Mutating a minibinder against a BrnT family toxin

The target was a BrnT family toxin from Brevundimonas.

Target sequence: MEDELHFQWDDGKARSNFVKHGVRFEDATYVFDDPWRLEDFDQFSNGEYRSLCIGRVGETVLVVVYAEPEEAVIRTISARAATAHERKAYEASFLHP

Starting binder sequence: MEELRRLLLRRLRRRRFPDGRPLFTEEEIEEFFRKISGLSSYRDKAKAYNAWIREKLREKLAQ

Predicted structure:
Amino acid sequence: MEDELHFQWDDGKARSNFVKHGVRFEDATYVFDDPWRLEDFDQFSNGEYRSLCIGRVGETVLVVVYAEPEEAVIRTISARAATAHERKAYEASFLHP
Amino acid sequence: MEELRRLLLRRLRRRRFPDGRPLFTEEEIEEFFRKISGLSSYRDKAKAYNAWIREKLREKLAQ
Repeated sequence: MEDELHFQWDDGKARSNFVKHGVRFEDATYVFDDPWRLEDFDQFSNGEYRSLCIGRVGETVLVVVYAEPEEAVIRTISARAATAHERKAYEASFLHP
Repeated sequence: MEELRRLLLRRLRRRRFPDGRPLFTEEEIEEFFRKISGLSSYRDKAKAYNAWIREKLREKLAQ
């Protein structure tokens, strides 16, 4: 059956992102396998919607900025570990009456 | 507007429970679009979506 998501990115951005944040874009793609991930809209500019995905990969919560240039295509713009505050906010989504 | 709706439809339709069942029904998705139909700006629609998705995910997680 056809794969659901295809990932693309600028190799230069992937390298600078790893230097800056210690997160490989290849690993960041797994954030989209978290069923409970948050996919927020961030901004619209230059004819493009930019979004944030907040979700768990292994023991880490990641924040991934991405665009969706076409159906089933994710263009990764940046990826980093969530701050303690962001992790708490993500985890609080699961602690409700 | 049309592009935002199209993006949201494919995004929401792709979401699955861990067991593979669709996370959102077509009715729930349509209810969301009805809720935002009176909003004119991207910023207002985005804020509504970001709030709605959190509320819905909490409901689905409690199931």

All structures and changes in binding described here were predicted, not measured.

1. The starting design was the current lead, and its first mutant was R10K/N50V. Binder R10 had rested against target E71, while binder N50 had touched target D40 and hydrogen-bonded to the backbone of target F41. The model suggested that the pair lowered affinity. K10 only grazed the target, and V50 kept the D40 contact without the hydrogen bond, which its side chain cannot form. Either loss could have been responsible.

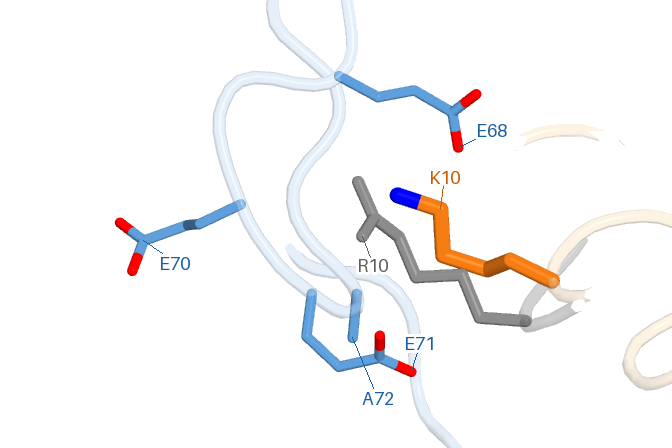
R10K near target E68, E70, E71 and A72, with the old side chain gray, the new one orange and target residues blue. Throughout, dashed lines are the polar contacts of just the one model drawn; a bond that most other predictions lack is treated as absent in the text.

2. R11K altered an arginine in the binder's first helix that had formed salt bridges with target E39 and E68, touched F41, and hydrogen-bonded to S51, Y66 and the E39 backbone. The mutation was likely detrimental to binding relative to the current lead. Lysine kept the other partners but lost E39, suggesting that its single amine could not replace arginine's broad guanidinium group.

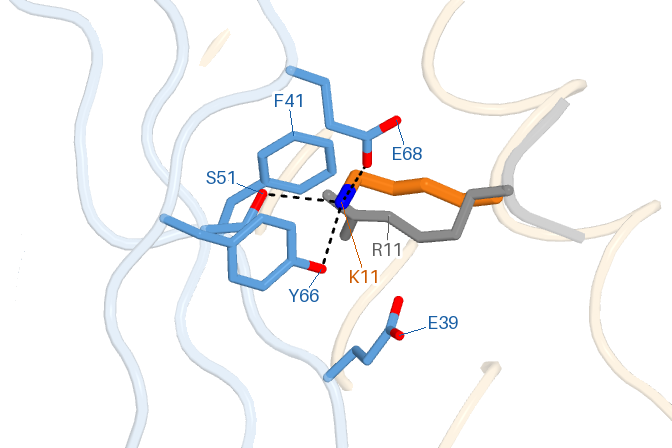
R11K among target E39, F41, S51, Y66 and E68.

3. R14N replaced a first-helix arginine that had lain against target L5 and paired with target E68. With it, the binder likely ranked below the current lead. Asparagine merely brushed target E2, probably lacking the reach and charge for the former contacts.

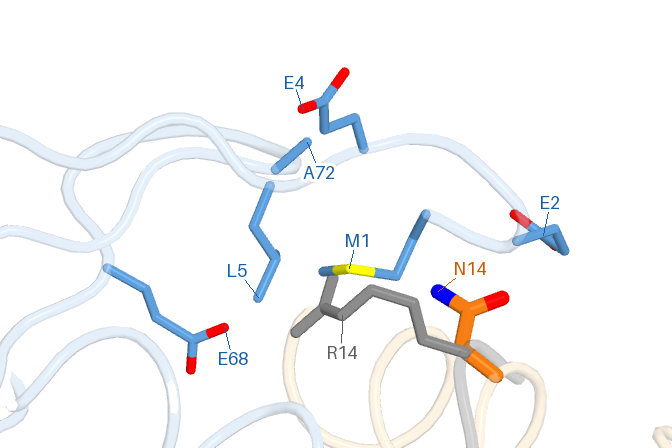
R14N with target E2, L5, E68 and A72.

4. Y42P, in the binder's third helix, removed a ring that had contacted target F41, Q43, F44 and Y49. The mutant's predicted grip neither tightened nor loosened, and the lead was retained. Proline scarcely reached target F41, but new contacts elsewhere, including a salt bridge from binder R10 to target E68, may have compensated.

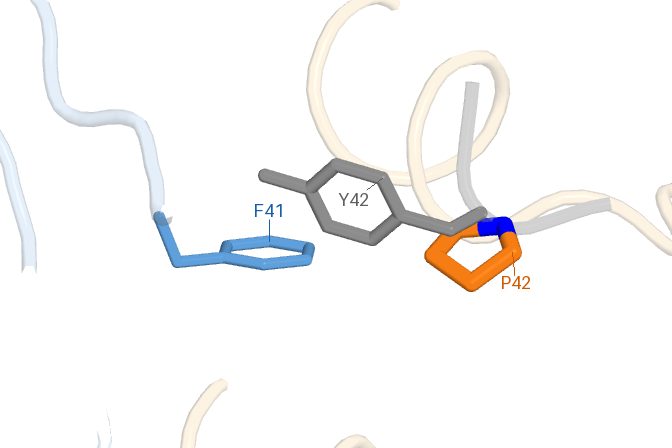
Y42P beside target F41, with the old binder laid onto the new pose.

5. R14V/Y42W changed both the arginine beside target L5 and E68 and the tyrosine on the patch around target F41. Modelled affinity fell. V14 made no lasting contact, and W42 touched target F41 and Q43 but not F44 or Y49. The binder's loop also lost contacts with target P35 and W36, so the cost may have had several sources.

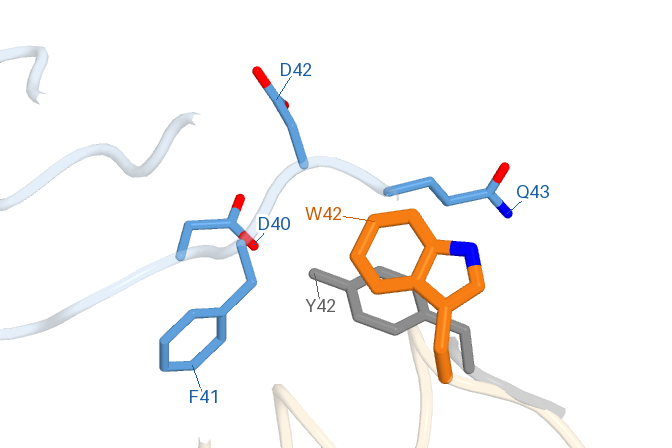
Y42W near target D40, F41, D42 and Q43, with the old binder laid onto the new pose.

6. R14L/K60W replaced the same arginine along with a third-helix lysine that had leaned on target W36. The combination was predicted to harm binding relative to the current lead. L14 only skimmed target D3, and W60 found no stable partner. The added hydrophobic surface apparently went unused, though the two effects could not be separated.

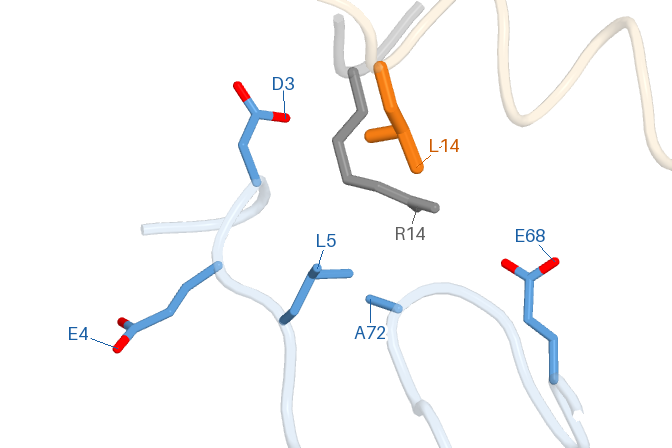
R14L with target D3, L5, E68 and A72.

7. F17Y added a hydroxyl to a binder loop residue that had sat against target W36. This mutant likely ranked below the current lead. Y17 did not settle on the target, and neighbouring binder P18 lost target P35. The polar group may have suited this nonpolar contact poorly.

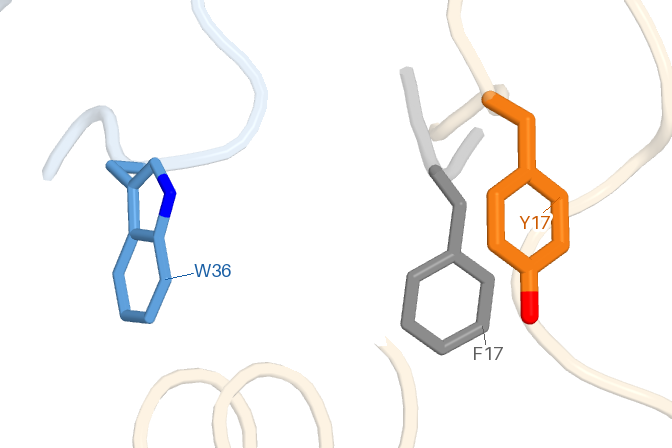
F17Y beside target W36.

8. R11I/R58S exchanged the arginine bridging target E39 and E68, plus a third-helix arginine that had touched target H96. The computed grip loosened greatly. No reliable bound structure emerged, so contacts could not explain the result. Isoleucine's inability to make R11's polar bonds was a plausible cause, but R58S was never tested alone.

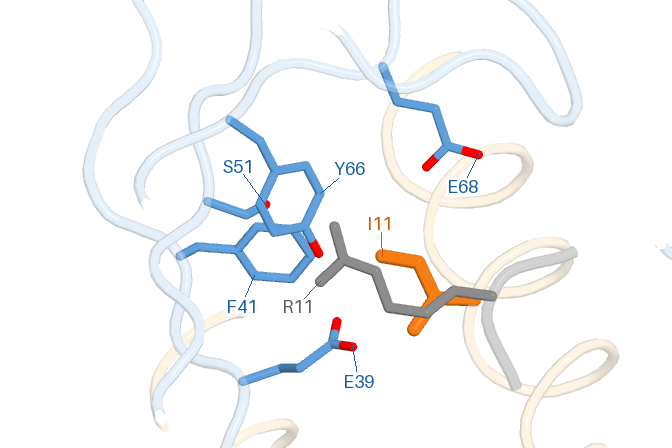
R11I among target E39, F41, S51, Y66 and E68.

9. N50Y replaced the third-helix asparagine that had met target D40 and bonded to the F41 backbone. The model suggested weaker affinity than before. Tyrosine lay against target L38 and D40 but, like valine earlier, lost the backbone hydrogen bond. A small, well-placed amide seemed to be worth more here than extra bulk.

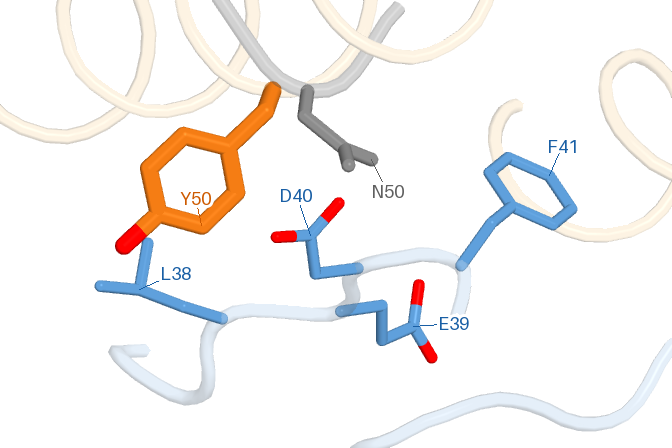
N50Y along target L38, E39, D40 and F41.

10. R11V/R15Q changed the arginine between target E39 and E68, and a loop arginine that had bonded to the backbones of target P35 and R37 despite the latter's like charge. The pair was likely very detrimental relative to the current lead. The complex could not be modelled with confidence, leaving no contacts to interpret. The resemblance to mutant 8 pointed toward position 11 without clearing R15Q.

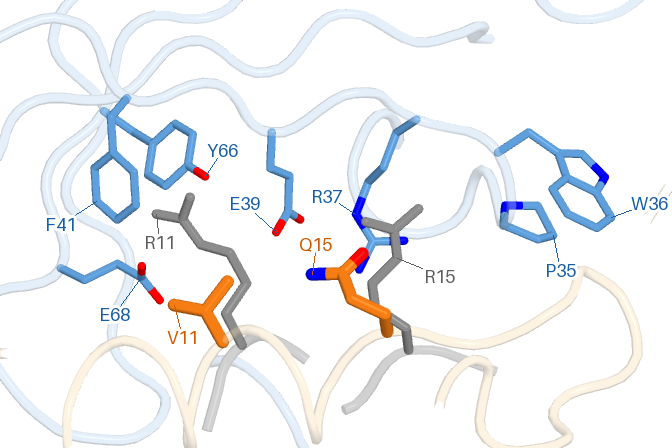
R11V/R15Q laid onto the earlier design's pose, near target P35, R37, E39 and E68.

11. R11E reversed the binder charge that had paired with target E39 and E68. With it, the binder was expected to rank below the current lead. Glutamate still touched target F41, but it lost arginine's polar bonds and sat near both acidic residues, which probably repelled it.

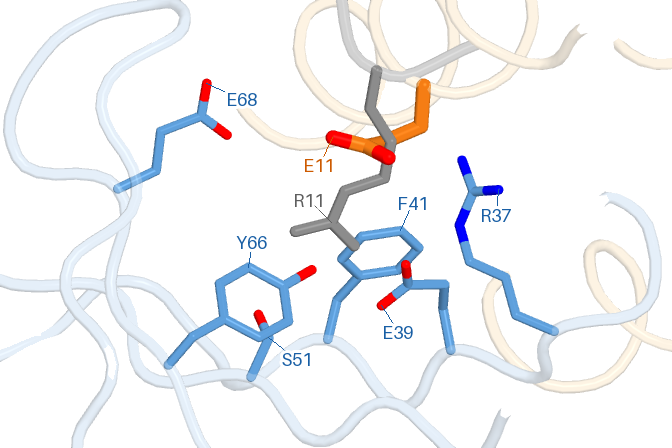
R11E among target R37, E39, F41, Y66 and E68.

12. R16P altered a binder loop residue that had only grazed target P35. The modelled grip slackened. Proline made no steady contact, and binder R11 lost its packing against target E39 and F41 and its bond to the E39 backbone. Proline's restricted backbone may have shifted the loop and the preceding helix.

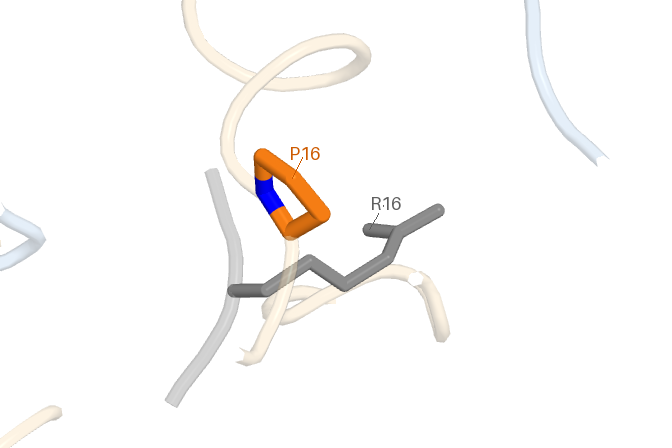
R16P, with no target residue close enough to be drawn.

13. L57I/L61A changed two third-helix leucines that had both touched target W36, with L61 also reaching target F94. The model suggested higher affinity, and this mutant became the current lead. I57 kept target W36 and added L38, while A61 retained both partners despite its size. The pair perhaps fitted this hydrophobic patch better, although neither mutation could be credited alone.

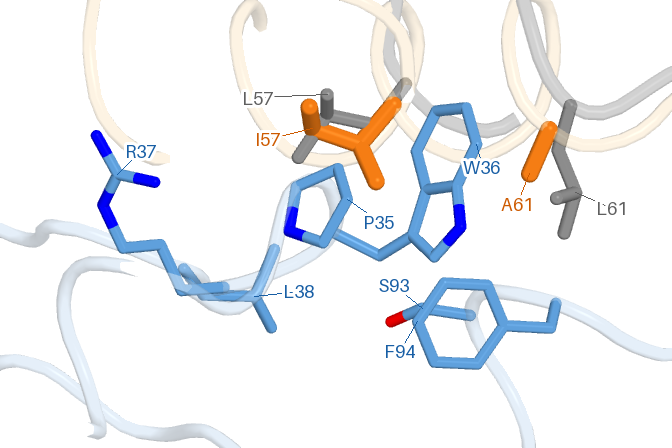
L57I/L61A near target W36, L38 and F94.

14. I53Q, made on that new lead, replaced a third-helix residue that had scarcely reached target D40. It was likely beneficial for binding and was carried forward. Glutamine nestled against target L38 and E39 and hydrogen-bonded to D40 and the E39 backbone. Its amide probably satisfied polar groups on the target strand that isoleucine could not.

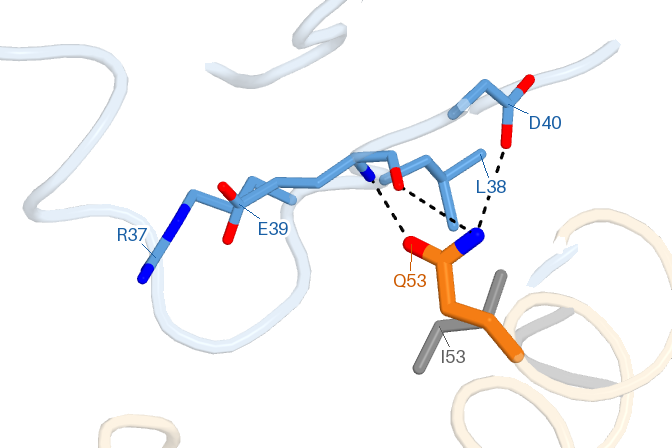
I53Q along target R37, L38, E39 and D40.

15. L4W enlarged a first-helix residue that had rested on target F41 and Y49. The resulting binder likely ranked above the current lead, and replaced it. Tryptophan kept the same aromatic partners, perhaps covering them more fully. Elsewhere, binder R58 gained a backbone-to-backbone hydrogen bond with target S93, while binder A46 lost its packing against target F41.

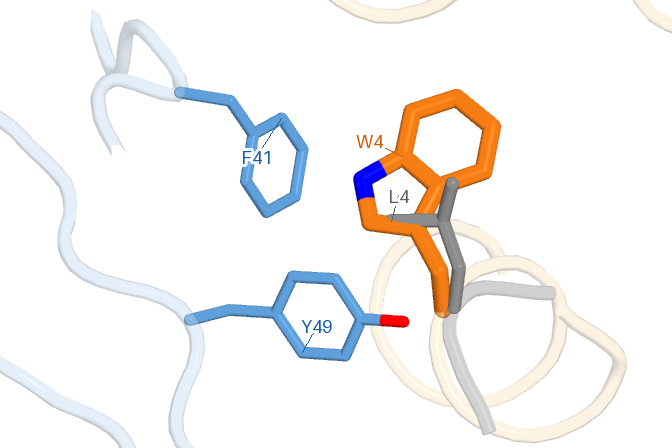
L4W beside target F41 and Y49.

16. Y42P was next made on the lead carrying W4, where binder Y42 had contacted target F44 and Y49. The predicted grip loosened, and the mutation was dropped. Proline had no persistent contact and, unlike in mutant 4, nothing was gained elsewhere. That may explain why the same mutation fared differently in the two backgrounds.

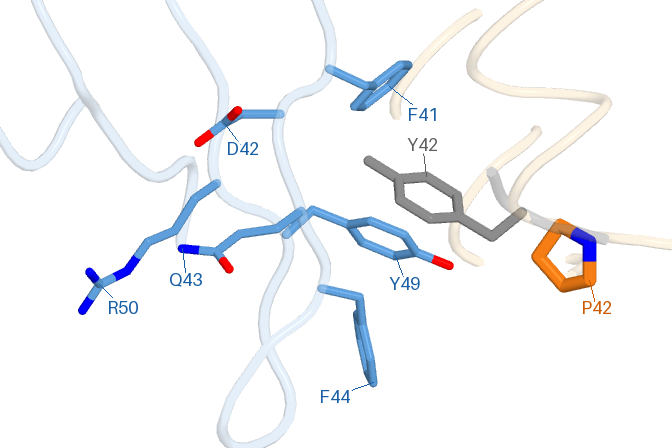
Y42P near target F41, Q43, F44 and Y49.

17. L7I/A46I changed a first-helix leucine that had touched target F41, Y49 and E68, and a third-helix alanine at the fringe of target F41. The model suggested far lower affinity than the current lead's. No trustworthy bound arrangement was found, so the cause remained open. Beta-branched side chains might have crowded target F41 or strained the helices.

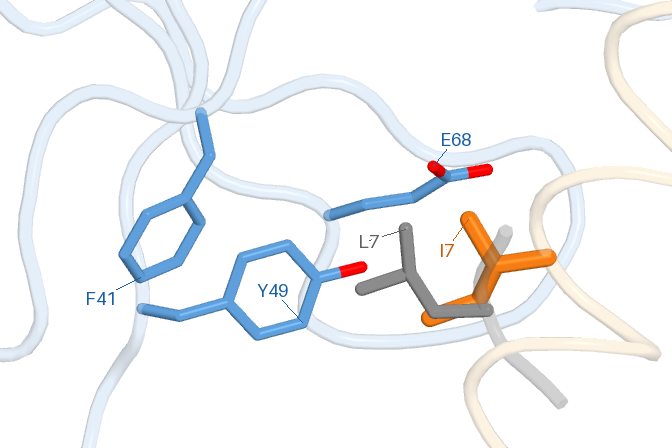
L7I with target F41, Y49 and E68.

The best design overall was mutant 15, which carried L4W/I53Q/L57I/L61A. It was predicted to bind far better than the start, with a confidently modelled interface.

Final sequence: MEEWRRLLLRRLRRRRFPDGRPLFTEEEIEEFFRKISGLSSYRDKAKAYNAWQREKIREKAAQ

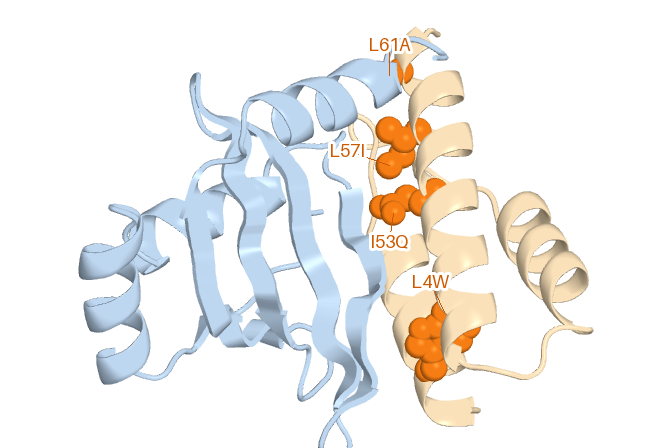
The final complex, with the target pale blue, the binder pale orange and the L4W/I53Q/L57I/L61A side chains as orange spheres.

The predictions favored arginine at binder position 11, where it linked target E39, E68, S51 and Y66, and amides at binder positions 50 and 53, which bonded to the backbone of the target strand at F41 and E39. Around this polar centre they favored hydrophobic cover. Binder W4, L7 and Y42 lay on the patch formed by target F41, F44 and Y49, while binder F17 and the compact I57/A61 pair met target W36. Binder R14 was also best retained, although its salt bridge was absent from the final model, where it touched target L5 and A72.

The predictions argued against acidic or branched nonpolar residues at binder position 11, and even lysine fell short there. Also disfavored were losing the hydrogen bond at 50, adding a hydroxyl at 17, pairing isoleucines at 7 and 46, and placing proline at 16 or, in the improved binder, at 42.